Mutating a minibinder against a bacterial UspA domain-containing protein

The target is a bacterial UspA domain-containing protein, with this sequence: MRQAMFKKILYPTDFSAHSKQCIDYILRMQNCGVEEVVLLHVMDKRVVVYGSIMSDSALDEEMLIKECTETAEKKLNEMARIFQQAGIRTKTIARLGEPFAEILTVADEVDASLIVIGHRGHSTAEKLLLGSTAEKVVRKCKRPILLVR

The starting design is a 65-residue minibinder: DDDDDDDDYVDLQFFLPGKGGPLVILHIRVKKSSSGSSAARAAQIKLIMRFLLAAAKLAKLFASQ

Co-folded model of the target and the binder:
């Protein structure tokens, strides 16, 4: 039985194990009317800037952004194949910026019907702490959100 | 950006069965209906009903597998 809320899912991922748990839940919703999964990775601007400053090599910021983008696109395409093998149409997006803000922006751009986001990212906290990106998205987003722990 | 927009919403949350307990939450923010407009209230009710139906569907789906 199809459900309009599941039609176009935005799946932001930081490639962590906790974020990847979202994949199983999205696949289980397949028979509920999922037509497209938009996979999004946001390269945190602060992390990229720190990487260019802390590098022992003379790499400039533009070269580092290019390498990070290519790496992100490769990882996104690998994850997209999981959905494609299940017969789900996919789109991959890599962005540079503030993670929660780019998630909200992309959700509007693609007109996502549901955002599926991990409760925790790369945080070392195991317990009930909501990651800062997830907390800000939940607080600011007007679209339905499925929080996966 | 003006934080007054946040005060105009209520949060609806539905805890769903997940691996390792109730760790999956379906969440939506719904704008408070303070207007006397019947069209605005009907639209709000329709949104809430669609959310509740989706939550019920996911609850059955996640419990069965």
């Amino acid at each position: 039985m199809r459900q309009a809320m599941f039609k176009k899912i935005l799946y932001p991922t930081d490639f962590s194990a906790h974020s990847k748990q979202c994949i199983d839940y999205i696949l289980r919703m397949q028979n509920c009317g999922v037509e497209e999964v938009v996979l999004l990775h946001v390269m945190d601007k602060r992390v990229v800037v720190y990487g260019s400053i802390m590098s022992d090599s003379a790499l400039d910021e533009e070269m580092l952004i290019k390498e990070c983008t290519e790496t992100a696109e490769k990882k996104l395409n690998e994850m997209a194949r999981i959905f494609q093998q299940a017969g789900i149409r996919t789109k991959t997006i890599a962005r540079l910026g503030e993670p929660f803000a780019e998630i909200l922006t992309v959700a509007d751009e693609v007109d996502a019907s549901l955002i599926v986001i991990g409760h925790r990212g790369h945080s070392t906290a195991e317990k009930l702490l909501l990651g800062s990106t997830a907390e800000k998205v939940v607080r600011k987003c007007k679209r339905p959100i499925l929080l996966v722990r | 950006d003006d934080d007054d927009d946040d005060d105009d919403y209520v949060d609806l949350q539905f805890f769903l069965p997940g691996k390792g307990g109730p760790l999956v939450i379906l969440h939506i923010r719904v704008k408070k209906s303070s207007s006397g407009s019947s069209a605005a209230r009907a639209a709000q009710i329709k949104l809430i009903m669609r959310f509740l139906l989706a939550a019920a569907k996911l609850a059955k789906l996640f419990a069965s597998q």

All structures here are predictions, and each statement about binding comes from scoring their interfaces, not from experiment.

The binder's second strand pairs with a target strand, with binder L23, I25 and H27 making backbone hydrogen bonds to target R149, L147 and I145. The binder's helix lays F51, A54, L58, L61 and F62 over a mostly hydrophobic patch that includes target M5, F6, Y25, M29 and L146. The start is the current lead, and each mutant is built on the lead and compared with it.

The first mutant carries V24F and I25L. V24 rests on target Y25 and L146, and I25 on L147. Predicted binding is weaker. F24 adds target V148 and L25 keeps the strand pairing, but binder D6 loses its salt bridge to target R139 and binder K19 its hydrogen bond to Y25. The larger ring may nudge the binder out of place.

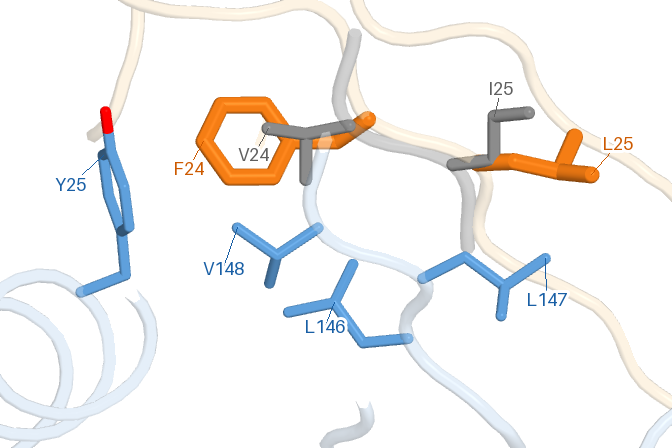
V24F and I25L near target Y25, L146, L147 and V148, with old side chains gray, new ones orange and target residues blue. Each close-up shows one of several predicted models, with close polar atoms joined by dashes; some don't hold up in repeat predictions, and the text doesn't count them.

Next come L23F, L26I and L61R. The three leucines touch, respectively, target R149, M5 and L146, and R28 and M29. This mutant is predicted to bind more weakly. It has no reliable pose, so the cause is uncertain, though R61 could be repelled by target R28.

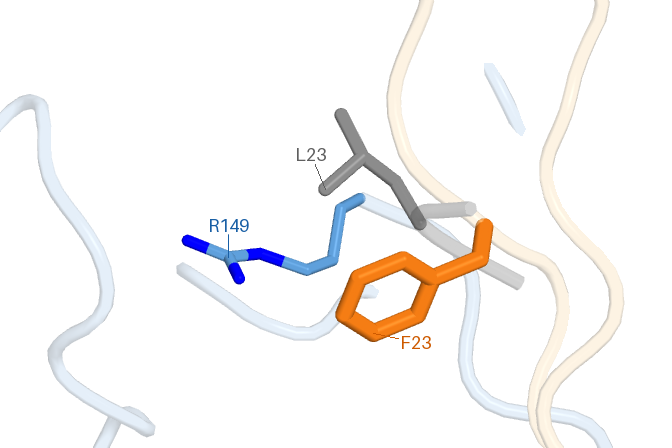
L23F beside target R149, with the mutant overlaid on the lead's pose.

D6E lengthens the acid that pairs with target R139, while L53F enlarges a residue that grazes target Q3. Predicted binding hardly moves. E6 only brushes R139, which suggests the salt bridge is dispensable, and F53 stays peripheral.

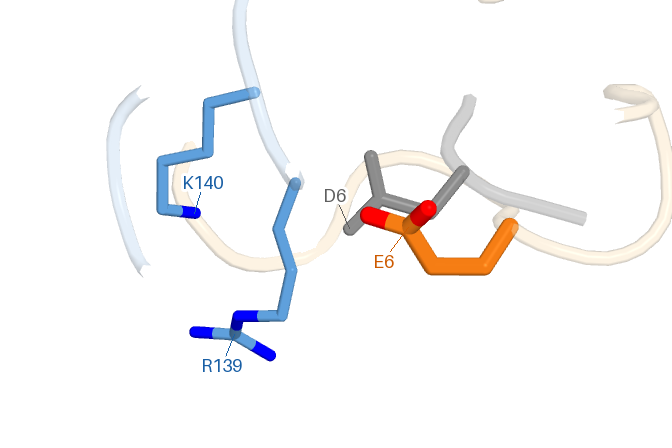
D6E near target R139 and K140.

G18M, I25F and R29Y are tried together. G18 skims target Y25, I25 sits on L147, and R29 lies against R139 and hydrogen-bonds to its backbone. The result is weaker predicted binding. No placement is convincing, perhaps because tyrosine cannot reproduce arginine's hydrogen bond or F25 crowds the strand.

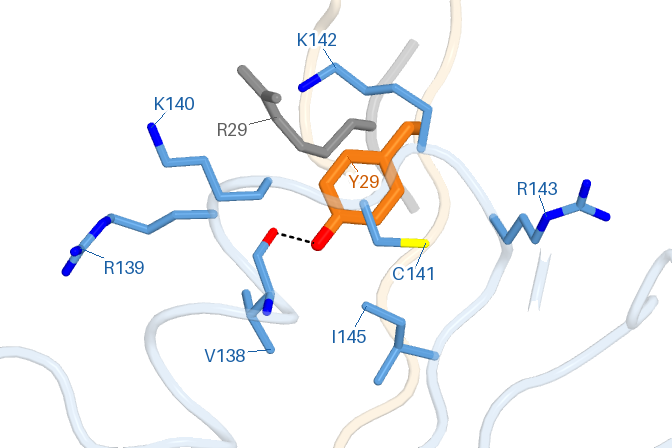
R29Y beside target residues V138 through R143 and I145.

L26N, L53T and K57S replace residues touching target M5 and L146, Q3, and C32, respectively. Predicted binding is about the same. However, the binder sits differently and none of the new residues holds a steady contact, so this says little about what the original pose tolerates.

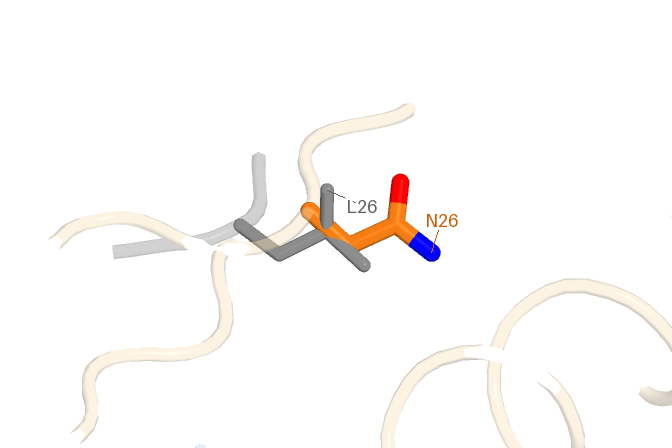
L26N, with the old binder overlaid on the new pose and no target residue close enough to draw.

Another mutant combines I28R, R29D and A54Q. I28 covers target P144, R29 engages R139, and A54 nestles against M5 and F6. Predicted binding drops sharply. The pose is unresolved, but glutamine may be too large for alanine's niche, and R28 of the binder would face an already positive region.

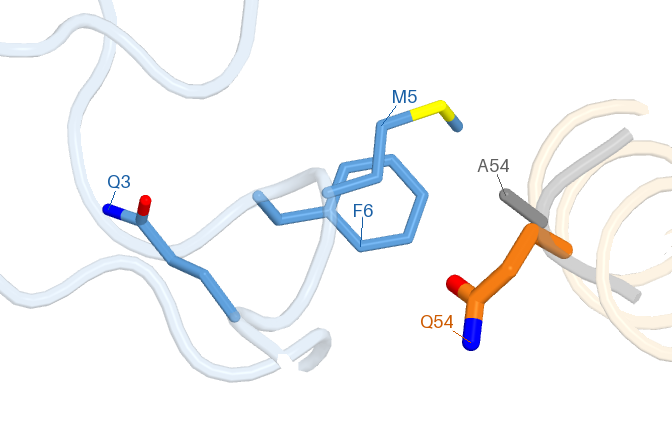
A54Q near target Q3, M5 and F6.

Y9Q, L23T and L58N put polar groups where Y9 meets target K142, L23 meets R149, and L58 meets F6 and M29. Binding is predicted to weaken. No dependable pose emerges, and an amide in place of L58 plausibly suits that oily patch poorly.

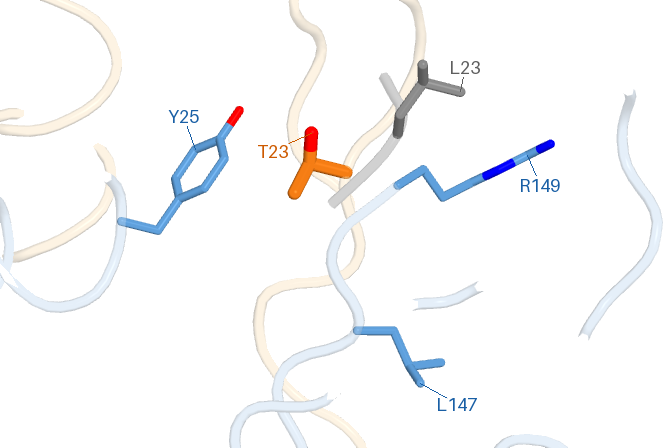
L23T near target Y25, L147 and R149, overlaid on the lead's pose.

G18S and L23S introduce serines at the glycine near target Y25 and the leucine on R149. Predicted binding holds level. S18 hydrogen-bonds to Y25, and S23 keeps the backbone pairing while binder P22 takes over the packing on R149. The D6 salt bridge and K19 hydrogen bond disappear, so gains and losses may cancel. Position 23 apparently need not be hydrophobic.

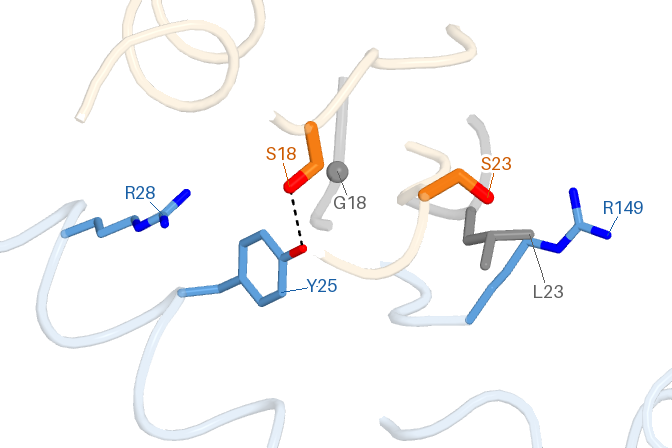
L23S and G18S near target Y25, R28 and R149.

G18L, A54E and L58F change that same glycine and two helix residues that cover target M5, F6 and M29. Predicted binding is much weaker. With no trustworthy pose, one can only infer that a charge at 54 and extra bulk at 58 may disrupt a snug hydrophobic fit.

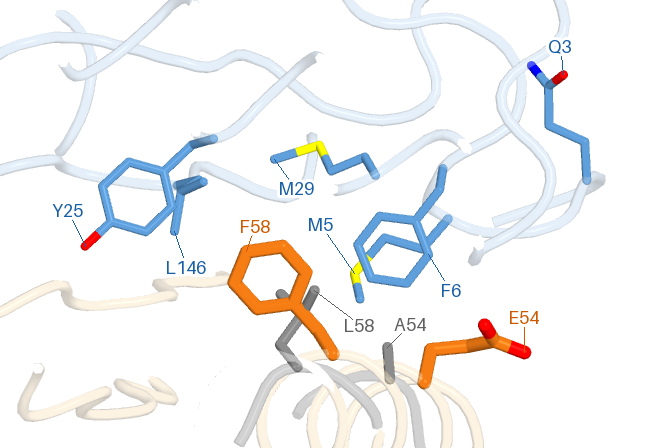
L58F and A54E near target Q3, M5, F6, Y25, M29 and L146.

I25M and L61W alter the strand contact with target L147 and the helix contact with R28 and M29. The prediction is for weaker binding. The binder finds no clear position, possibly because tryptophan overfills the site or methionine supports the strand less well.

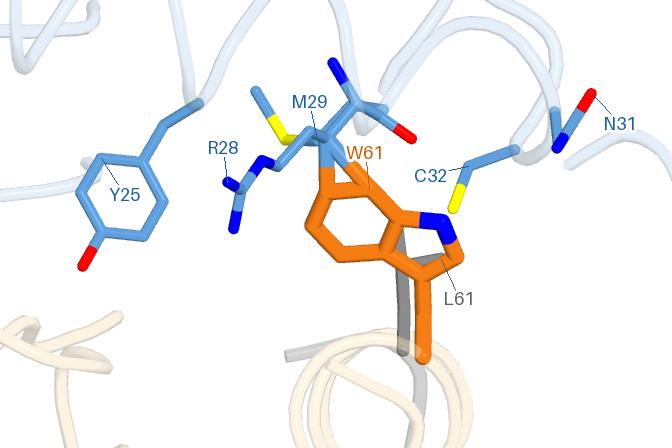
L61W near target Y25, R28, M29, N31 and C32.

In the mutant K19Y, L23I and L61F, the leucines on target R149 and on R28 and M29 change along with K19, which forms a salt bridge with target D24. Predicted binding falls. The pose is again doubtful, and the lost charge or the ring at 61 could be responsible.

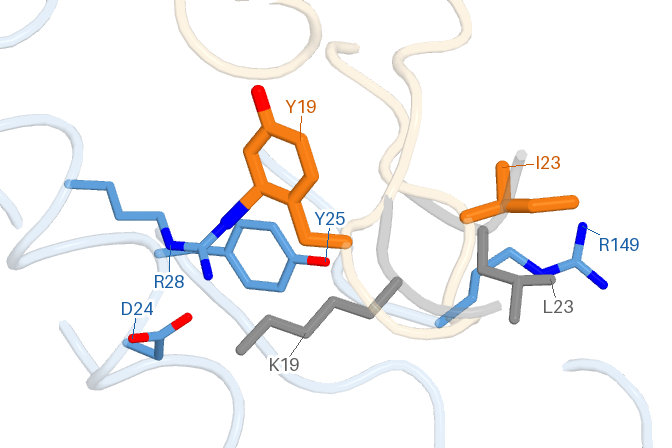
L23I and K19Y near target D24, Y25, R28 and R149.

L16A, L26W and K57S follow. L16 brushes target L146, L26 lies on M5 and L146, and K57 touches C32. The loss in predicted binding is large. No credible pose remains, and tryptophan may simply not fit where L26 sits.

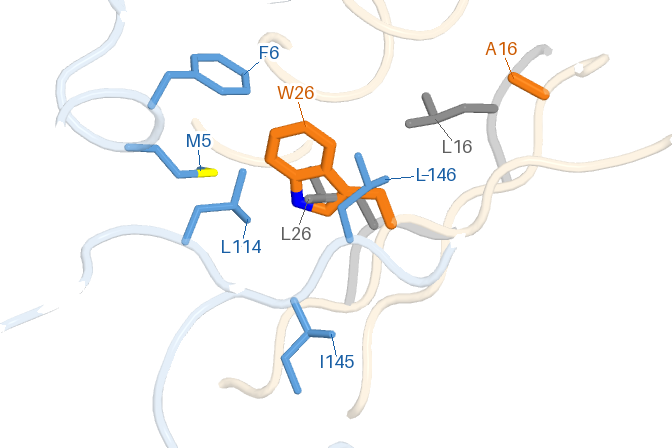
L26W and L16A near target M5, F6, L114, I145 and L146.

L26I and F51I change two residues that both contact target M5. The pair gives weaker predicted binding. The placement is uncertain, but both new side chains branch close to the backbone and may cover the methionine less well.

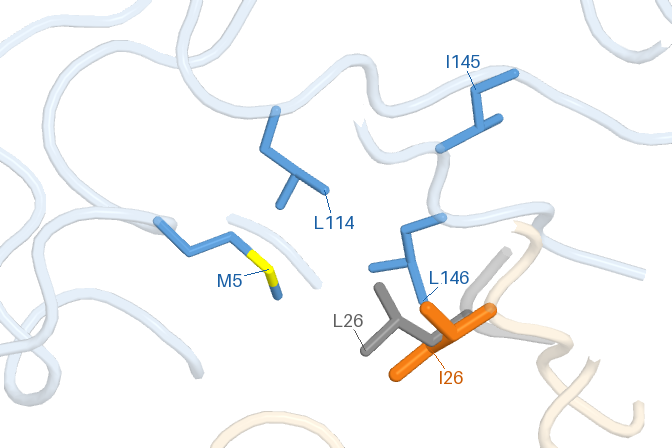
L26I near target M5, L114, I145 and L146.

D3E modifies an acid that grazes target K140, and Y9F removes the hydroxyl from the ring on K142. Predicted binding is essentially unchanged. E3 has no lasting contact, while F9 still lies on K142, suggesting that the ring is enough.

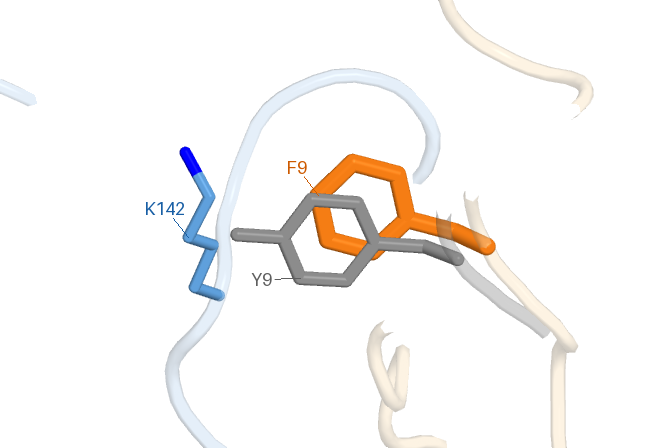
Y9F beside target K142.

D5R changes a residue with no stable target contact, and I28Q replaces the isoleucine on target P144. Predicted binding is much stronger, and this mutant becomes the current lead. Q28 still covers P144 and adds a hydrogen bond to the backbone of target K142, while binder L61 shifts its packing from target R28 to C32. R5 makes no steady contact, so the new hydrogen bond is the likelier explanation, although neither mutation is tested alone.

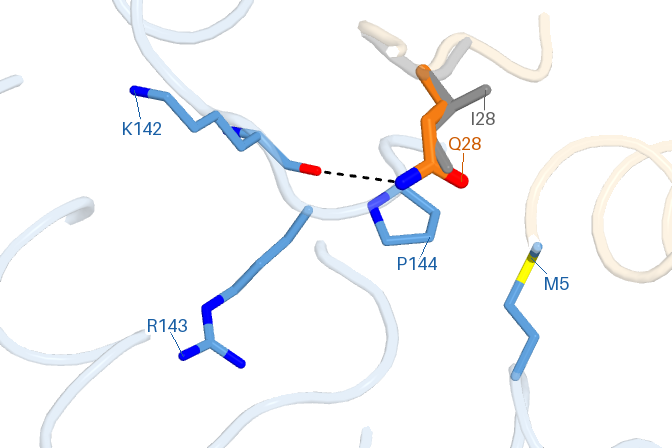
I28Q near target M5, K142, R143 and P144.

On this lead, I25L and K57L change the residue on target L147 and the lysine now touching Q3 and C32. Predicted binding stays much as it was. Both leucines keep the old contacts, so the charge at 57 seems unnecessary. The tolerance of L25 also points to V24F as the likelier problem in the first mutant.

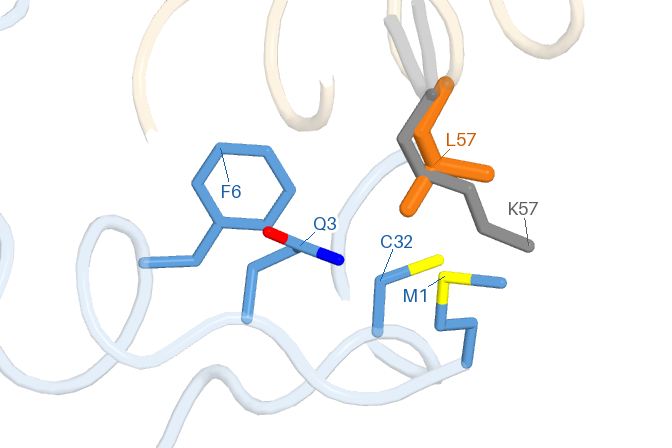
K57L near target M1, Q3, F6 and C32.

P22N, L23E and L52M come next. P22 just reaches target R149, L23 pairs with its backbone, and L52 has no consistent contact. Predicted binding is stronger, making this the current lead, with D5R and I28Q retained. N22 hydrogen-bonds to target Q21, Y25 and the R149 backbone, and E23 adds packing and a salt bridge with R149. M52 still has no steady contact, so the gain probably comes from one or both polar residues.

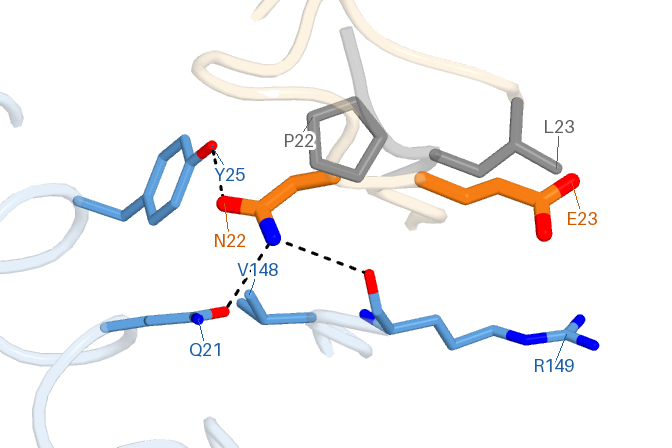
L23E and P22N near target Q21, Y25, V148 and R149.

I25L and K57L return, now with L26F. The old residues touch target L147, Q3 and C32, and M5 and L146, respectively. Predicted binding is weaker. Those contacts persist and L57 adds target M1, but binder N22 loses its hydrogen bonds to Q21, Y25 and R149. Since the other two mutations were neutral on the previous lead, F26 is the main suspect, perhaps displacing the strand with its bulk.

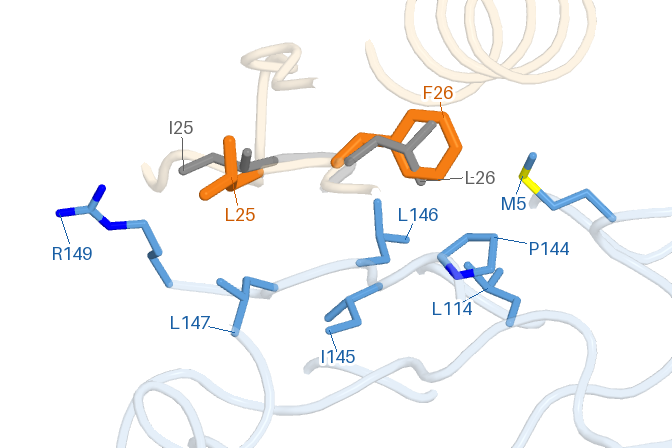
L26F and I25L near target M5, L114, P144 through L147, and R149.

The best design carries D5R, P22N, L23E, I28Q and L52M. It has a confidently modelled interface and much stronger predicted binding than the start: DDDDRDDDYVDLQFFLPGKGGNEVILHQRVKKSSSGSSAARAAQIKLIMRFMLAAAKLAKLFASQ

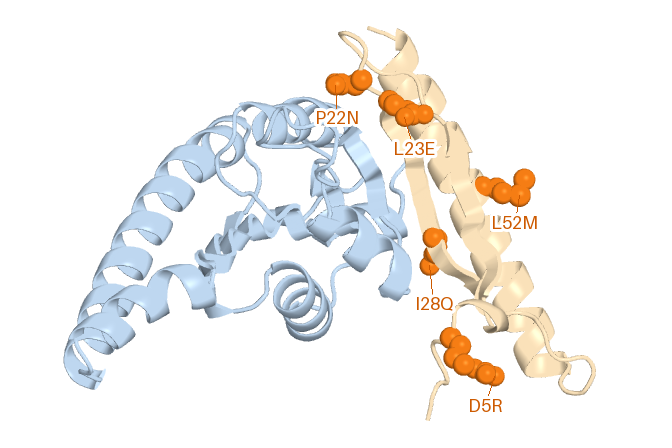
The final complex, with the target pale blue, the binder pale orange and the mutated side chains as orange spheres.

For this target, the predictions favor a binder strand paired through positions 23, 25 and 27 with target R149, L147 and I145, with polar side chains near both ends. At one end, asparagine at 22 reaches target Q21 and Y25, and glutamate at 23 complements R149. At the other, glutamine at 28 and arginine at 29 hydrogen-bond to the target's backbone at K142 and R139. Between them, the models prefer moderately sized hydrophobic residues: valine at 24, isoleucine or leucine at 25, and leucine at 26. The helix does best with A54, L58, L61 and F62 kept against target M5, F6, Y25 and M29, while binder positions 3, 6, 53 and 57 look permissive. The predictions argue against aromatic bulk at 24, 26, 58 or 61 and against polar or charged side chains at 54, 58 or 61, though these warnings all come from mutants carrying several changes.